The target was pantoate--beta-alanine ligase from Bacillaceae.

Target sequence: MIENLNFPTVLRPIPTVREPEDLAKSSRNVNLSEQERQEAPLIYRALTEAKAMMEQGKRDQQAILAHVQSVIHQSQHAEIDYIELLSYPQLEALPTLKGQVILACAVKFERVRLIDNVLVDL

Starting minibinder sequence: MSEEELLEEFVEIMSKLVKKNGMSIEKIDADTVIIKFGGNSWRFHVDGESLRRFLARLRIMFSLFELESDETEELFDEMERIYKEIERLQ

The predicted pose of the binder on its target:
């Protein structure tokens, strides 16, 4: 880690302060291997691509979640803990995507869990 | 341990986790609890079939309010272990 990490702004919903590699900041990023550090930006990329899908009118939740999963699975070291698409701020399952929505995921690497999310106004 | 004993332990750890972090919890009937924090209320049904999804919602809430720490992560990990054992018994 070149930078001293602040208390984890990466745990805030949006906006998240990003390192240059689109890595969500966490006090535990120092526990990532070099390969894991190269792969971690896929998490933010997956979430932002799914956000763009929803902003363009996609409402099929299964397809949106499958896209997030497929992008993160490009990492050889990431194990998906959860991917959730919920109302915000109630954090409840939505039968239909409308209003303010949070897309959140947690990914386990060998020694650290990284959590990130995006907020979408629909 | 039986599934019932595991579920009781899961709920006990969850109650400890939320109370230690400034949340209130109220049981409003045999299978429903409400957690309150920051002007919000979250309703949980303990007879629900997806303890995995419940745990994920709780983790998201902790992340949003910046309550994550080594201590809370240990309790979350224990809840995850218990949930996975309950699933194995089903």
């Amino acid at each position: 880690m070149i930078e001293n990490l602040n208390f984890p702004t990466v745990l805030r919903p949006i906006p998240t302060v990003r390192e240059p590699e689109d890595l969500a900041k966490s006090s535990r990023n120092v526990n990532l291997s070099e390969q894991e550090r190269q792969e971690a930006p896929l998490i933010y990329r997956a979430l932002t691509e799914a956000k763009a899908m929803m902003e363009q009118g996609k409402r099929d939740q299964q397809a949106i979640l499958a896209h997030v999963q497929s992008v993160i699975h490009q990492s050889q070291h990431a194990e998906i803990d959860y991917i959730e698409l919920l109302s915000y701020p109630q954090l409840e399952a939505l039968p239909t995507l409308k209003g303010q929505v949070i897309l959140a995921c947690a990914v386990k690497f060998e020694r650290v869990r990284l959590i990130d999310n995006v907020l979408v106004d629909l | 341990m039986s599934e019932e004993e595991l579920l009781e332990e899961f709920v006990e750890i969850m109650s400890k986790l939320v109370k230690k972090n400034g949340m209130s919890i109220e049981k409003i009937d045999a299978d429903t609890v409400i957690i309150k924090f920051g002007g919000n209320s979250w309703r949980f049904h303990v007879d629900g079939e997806s303890l995995r999804r419940f745990l994920a919602r709780l983790r998201i809430m902790f992340s949003l309010f910046e309550l994550e720490s080594d201590e809370t992560e240990e309790l979350f990990d224990e809840m995850e272990r218990i949930y996975k054992e309950i699933e194995r018994l089903q």

All structures and outcomes here were computed, and none was measured.

The first variant changed binder methionine 61 to leucine and leucine 64 to serine, both in helix 2. Met61 had grazed target Leu91, while Leu64 lay against target Pro13, Tyr88, Leu91 and Ile102. The variant was predicted to bind about as favorably as the starting sequence, which remained the working design. Leu61 settled against target Leu91 and Ser64 made a backbone hydrogen bond with target Ile14, perhaps offsetting the lost packing.

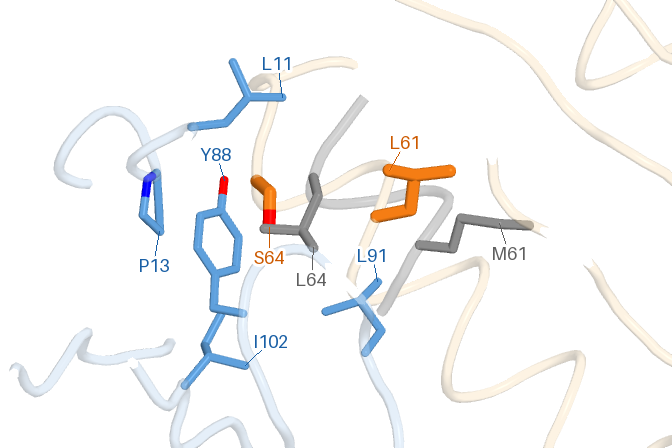
Leucine 64 to serine and methionine 61 to leucine near target Tyr88, Leu91 and Ile102, with old side chains gray, new ones orange and target residues blue. Dashes in these pictures mark polar contacts in a single prediction; only those that persist from model to model count as bonds in the text.

Next, in helix 2, arginine 57 was changed to tyrosine and arginine 59 to lysine. Arg57 had hydrogen-bonded to the backbone of target Leu91, and Arg59 had rested against target Arg113 despite their like charges. This binder underperformed the working design in predicted binding. It shifted, with Tyr57 against target Glu84 and Leu86, and Lys59 reaching target Asp81 and Tyr82. These contacts may not have repaid the lost hydrogen bond.

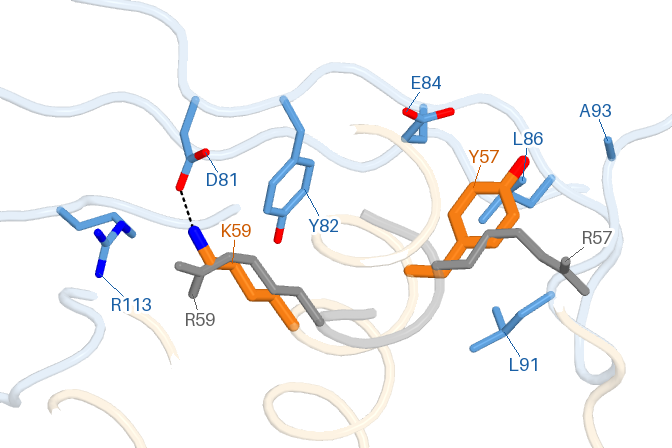
Arginine 59 to lysine and arginine 57 to tyrosine near target Asp81, Glu84, Leu91 and Arg113.

Arginine 53 to serine, in helix 2, was paired with glutamate 68 to leucine, in a loop. The old residues had only brushed target Glu84 and Ile115, respectively. Predicted affinity stayed roughly level, and neither mutation was kept. The binder moved, Ser53 had no lasting contact, and Leu68 met target Ile115, a natural nonpolar pairing that brought no evident gain.

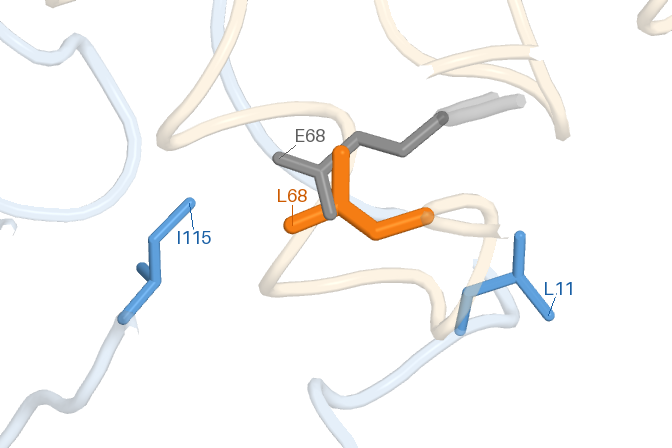
Glutamate 68 to leucine beside target Leu11 and Ile115.

Another variant combined arginine 59 to tryptophan with glutamate 80 to phenylalanine. Arg59 had touched target Arg113, and Glu80, in helix 3, had formed salt bridges with target Lys108 and Arg113. Modelled binding was about as strong as before, so the working design stood. Trp59 lay against target Ile115 and Phe80 against target Asp81, while binder Ile60 and Leu64 lost some packing as the complex rearranged. Gains and losses plausibly cancelled.

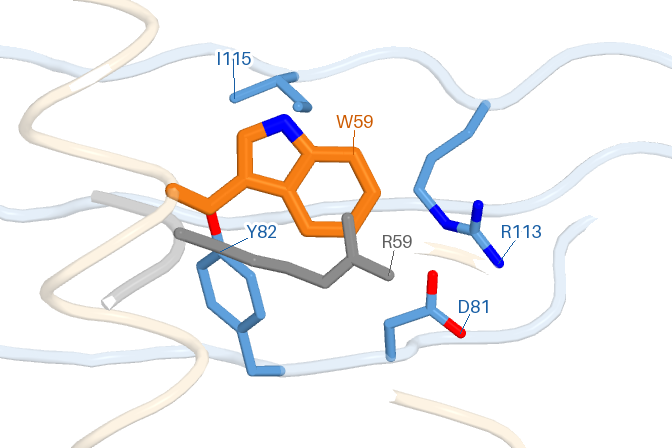
Arginine 59 to tryptophan near target Tyr82, Arg113 and Ile115.

Arginine 59 to leucine was then tried with aspartate 70 to glutamate. Arg59 had adjoined target Arg113, and Asp70, in helix 3, had paired with target Arg28. Given these mutations, the binder was expected to bind worse. Leu59 met target Tyr82 and Ile115, but Glu70 found no stable partner. The binder shifted and its Glu73 and Asp77 lost their salt bridges to target Arg113, a possible cause.

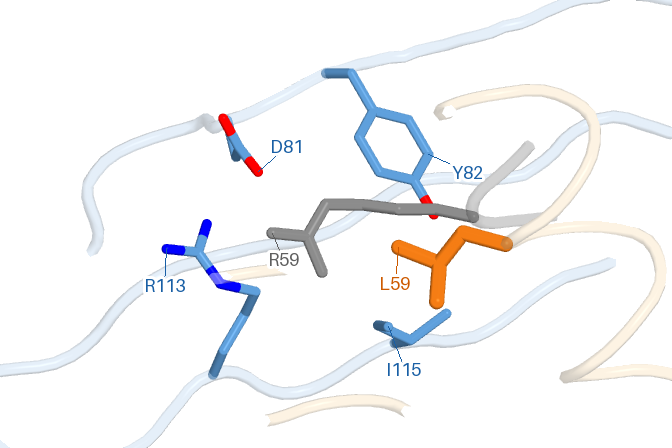
Arginine 59 to leucine near target Tyr82, Arg113 and Ile115.

The next mutations were arginine 53 to glutamate and aspartate 70 to leucine, at residues that had skimmed target Glu84 and bridged to target Arg28, respectively. The variant was predicted to bind far less favorably, and no reliable placement emerged. Since serine had been tolerated at position 53, repulsion between Glu53 and target Glu84 was plausible, although Leu70 could also have been responsible.

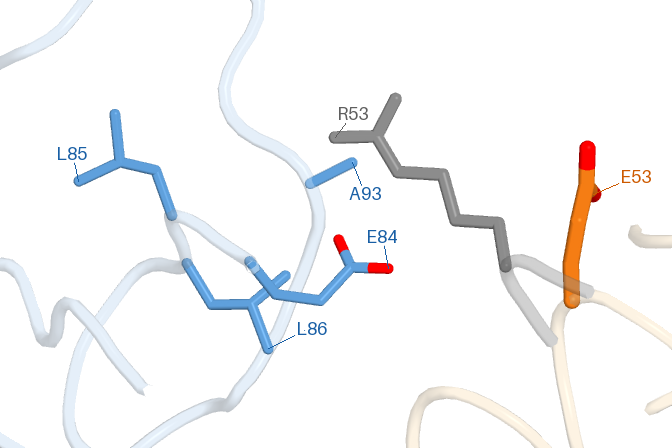
Arginine 53 to glutamate near target Glu84 and Leu86.

Arginine 53 to serine and glutamate 68 to leucine returned, joined by aspartate 77 to asparagine in helix 3. The first two sites had lightly touched target Glu84 and Ile115, and Asp77 had formed a salt bridge with target Arg113. This binder roughly matched the working design in predicted binding and was set aside. Asn77 hydrogen-bonded to target Arg113, suggesting that a neutral polar group could substitute for the charge.

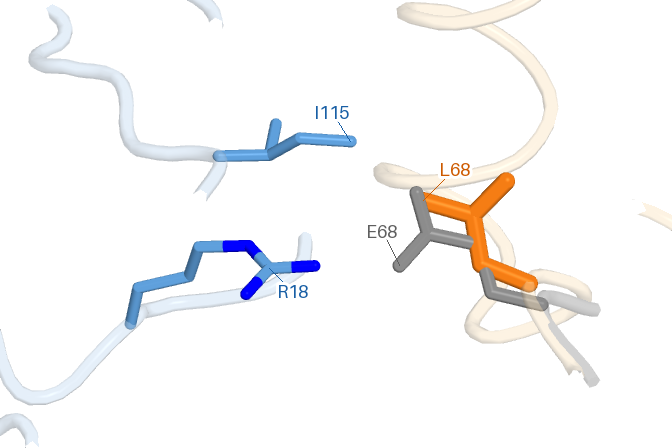
Glutamate 68 to leucine near target Arg18 and Ile115, with the old binder laid onto the new pose.

Tryptophan 42 to tyrosine, in strand 3, was combined with glutamate 68 to leucine and aspartate 77 to asparagine. Trp42 had grazed target Pro89, Gln90 and Leu91, Glu68 had brushed target Ile115, and Asp77 had paired with target Arg113. Predicted affinity increased, and this variant became the working design. In a shifted pose, Tyr42 nestled against target Leu91, while Leu68 and Asn77 made only faint contact. The smaller ring may have fitted the target loop better, though it was never tested alone.

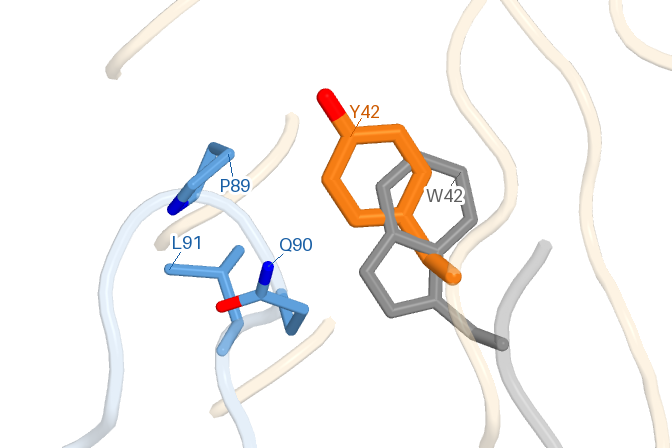
Tryptophan 42 to tyrosine beside target Pro89, Gln90 and Leu91.

In the same strand, tyrosine 42 was changed to phenylalanine and arginine 43 to phenylalanine. Tyr42 had leaned on target Leu91, and Arg43 had just reached target Glu92. Computed binding was far weaker than for the working design, with no dependable arrangement of the complex. Removing both a hydroxyl and a charge may have left this edge too nonpolar.

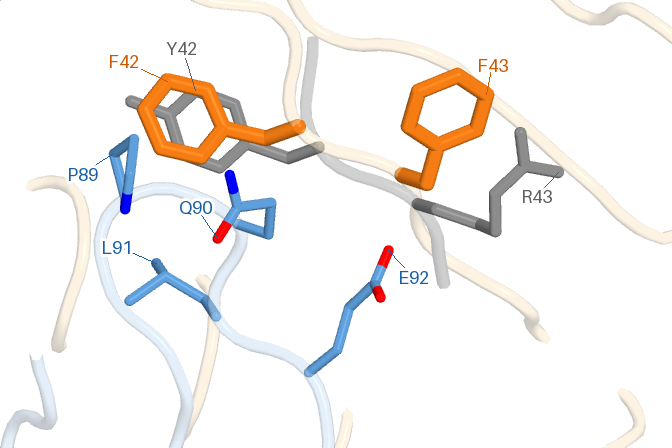
Tyrosine 42 to phenylalanine and arginine 43 to phenylalanine near target Leu91 and Glu92.

The following variant carried arginine 57 to asparagine, isoleucine 60 to methionine and leucine 68 to methionine. Arg57 had hydrogen-bonded to target Leu91, Ile60 had sat among target Tyr82, Glu84, Leu91 and Ala104, and Leu68 had skimmed target Ile115. The binder was expected to bind far worse and could not be placed with confidence. Asparagine may have been too short to reach the target backbone, and flexible methionine may have fitted less well than branched isoleucine.

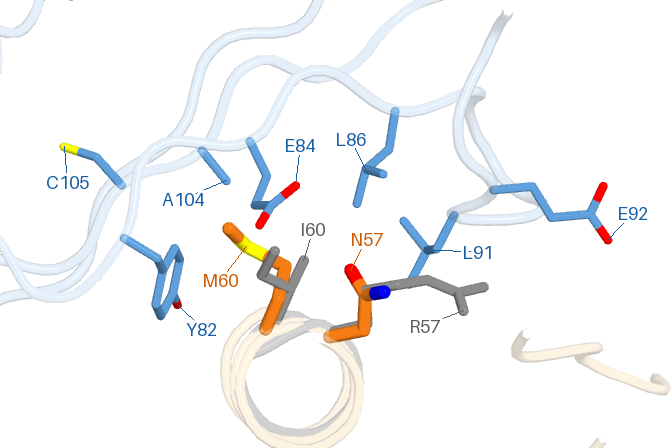
Isoleucine 60 to methionine and arginine 57 to asparagine near target Tyr82, Leu91 and Ala104, with the variant laid onto the earlier pose.

Arginine 57 to leucine and leucine 68 to lysine again altered the residues at the backbone of target Leu91 and the fringe of target Ile115. This variant was predicted to bind less favorably than the working design. The binder moved, Leu57 met target Leu86, and Lys68 had no persistent contact. A leucine side chain cannot donate a hydrogen bond, again pointing to a role for Arg57.

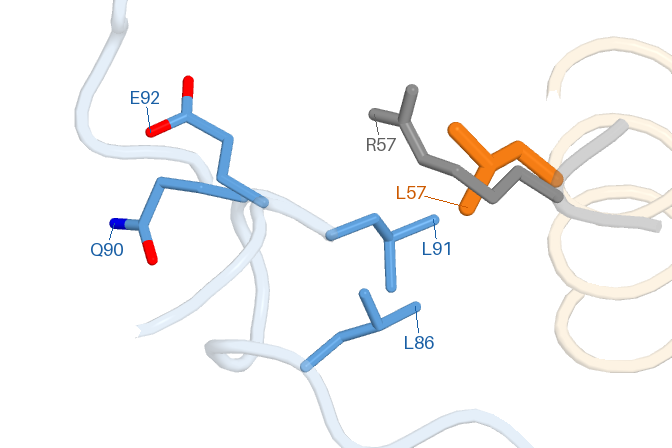
Arginine 57 to leucine near target Leu86, Gln90 and Leu91.

Alanine 56 to isoleucine, in helix 2, came with serine 69 to threonine, in a loop. Ala56 had touched target Tyr82, while Ser69 had no regular partner. This binder outperformed the working design in predicted binding and replaced it. Ile56 covered target Tyr82 and Glu84, binder Asn40 reached target Pro89 as the pose adjusted, and Thr69 stayed unengaged. The larger side chain at 56 may have filled spare room, although the mutations were not separated.

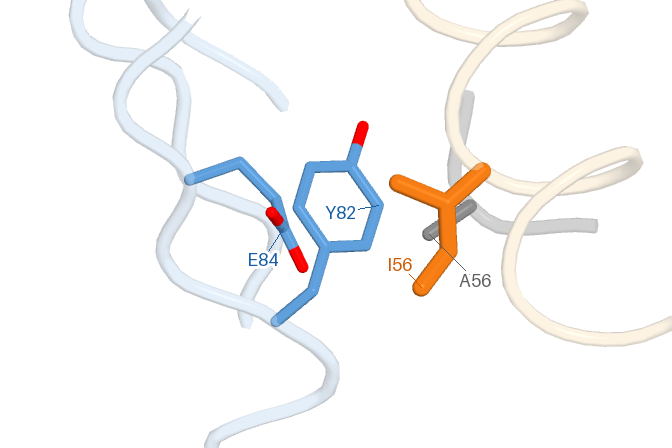
Alanine 56 to isoleucine beside target Tyr82 and Glu84.

Isoleucine 35 to valine, glutamate 66 to glycine and glutamate 80 to arginine followed. Ile35, in strand 2, had no steady partner, loop residue Glu66 had touched target Pro8, and Glu80 had bridged to target Lys108 and Arg113. Predicted affinity fell sharply. Gly66 lost its contact, and Arg80 paired with target Asp81 but faced target Arg113. Repulsion there may have helped displace the binder, whose Asn40 and Tyr42 lost their packing.

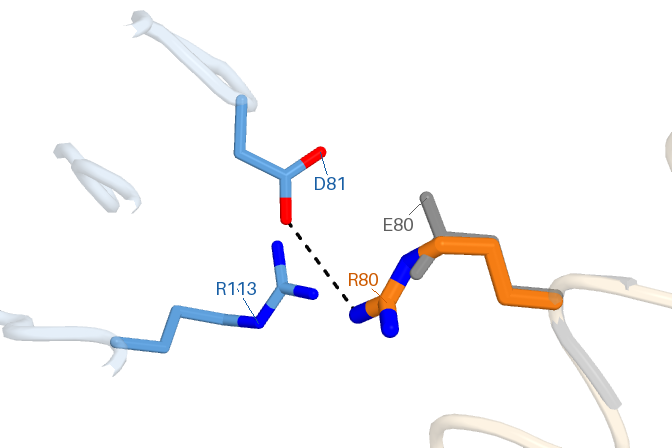
Glutamate 80 to arginine near target Asp81 and Arg113, with the old binder laid onto the new pose.

Next came arginine 52 to phenylalanine, leucine 64 to methionine and glutamate 66 to histidine. Arg52, in helix 2, had hydrogen-bonded to the backbone of target Asp81, Leu64 had lain against target Tyr88, Leu91 and Ile102, and Glu66 against target Pro8. Modelled binding was weaker. Met64 kept the same partners, His66 moved to target Val17 and Pro20, and Phe52 only grazed target Asp81. The lost hydrogen bond was one possible cause.

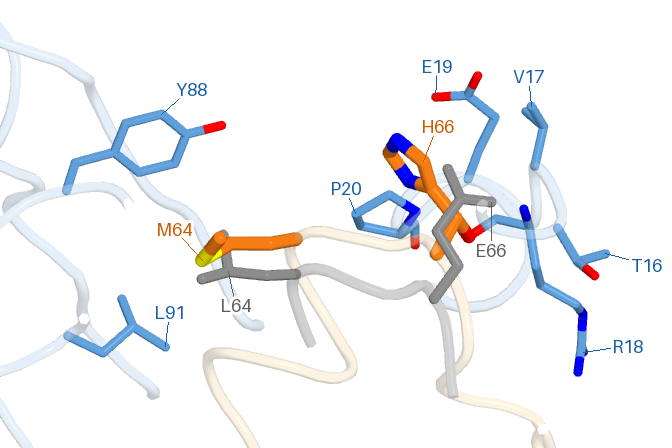
Leucine 64 to methionine and glutamate 66 to histidine near target Val17, Pro20, Tyr88 and Leu91.

Methionine 61 to leucine was revisited with glutamate 87 to arginine, in helix 3. Met61 had brushed target Leu91, and Glu87 had no lasting contact. The variant was expected to bind much as before, and the working design was retained. Leu61 again sat more closely against target Leu91, apparently adding little, while Arg87 found no partner.

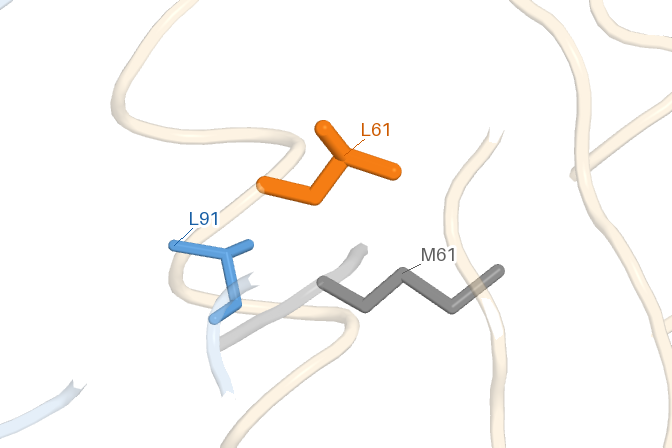
Methionine 61 to leucine beside target Leu91.

Leucine 58 to phenylalanine, in helix 2, was paired with glutamate 74 to arginine, in helix 3. Neither old residue had touched the target consistently. The variant was predicted to bind more favorably and became the working design. Neither new residue made steady target contact, so the contacts did not explain the gain.

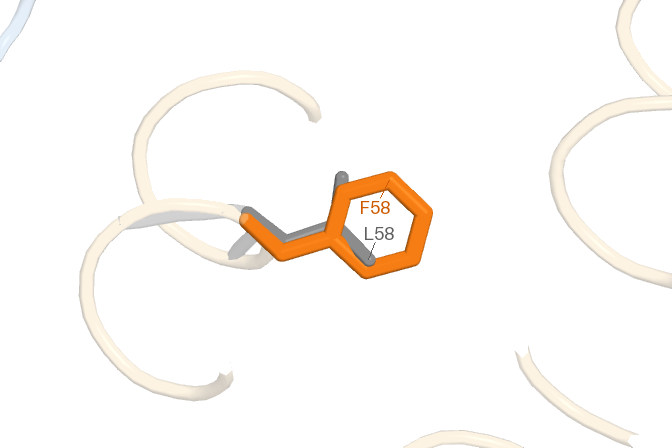
Leucine 58 to phenylalanine, with the old binder laid onto the new pose and no target residue close enough to draw.

This last variant was the best overall, with a confidently modelled interface and predicted binding far better than at the start. It carried Tyr42, Ile56, Phe58, Leu68, Thr69, Arg74 and Asn77.

Final sequence: MSEEELLEEFVEIMSKLVKKNGMSIEKIDADTVIIKFGGNSYRFHVDGESLRRFLIRFRIMFSLFELLTDETERLFNEMERIYKEIERLQ

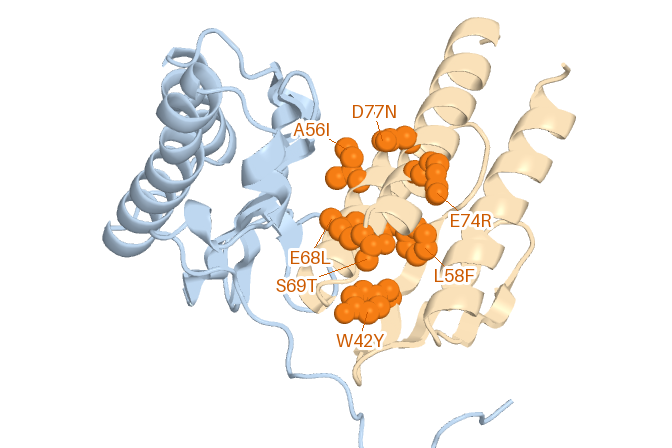
The final complex, with the target pale blue, the binder pale orange and side chains that differ from the start as orange spheres.

For this target, the predictions favored nonpolar binder side chains along helix 2: Ile56 against target Tyr82 and Glu84, Ile60 against target Tyr82, Leu91 and Ala104, and Leu64 against target Tyr88, Leu91 and Ile102. Binder Tyr42 added an aromatic ring beside target Leu91. Around this core, they favored arginine at binder position 57 to hydrogen-bond with the backbone of target Gln90 and Leu91, and polar or acidic groups at 77 and 80 facing target Arg113 and Lys108. Binder Arg53 paired with target Glu84, although serine was tolerated.

The predictions argued against replacing binder Arg57 or Arg52, placing an acid at 53 or a positive charge at 80, and putting phenylalanine at both 42 and 43. Because mutations always came in groups, these preferences remained inferences about individual positions.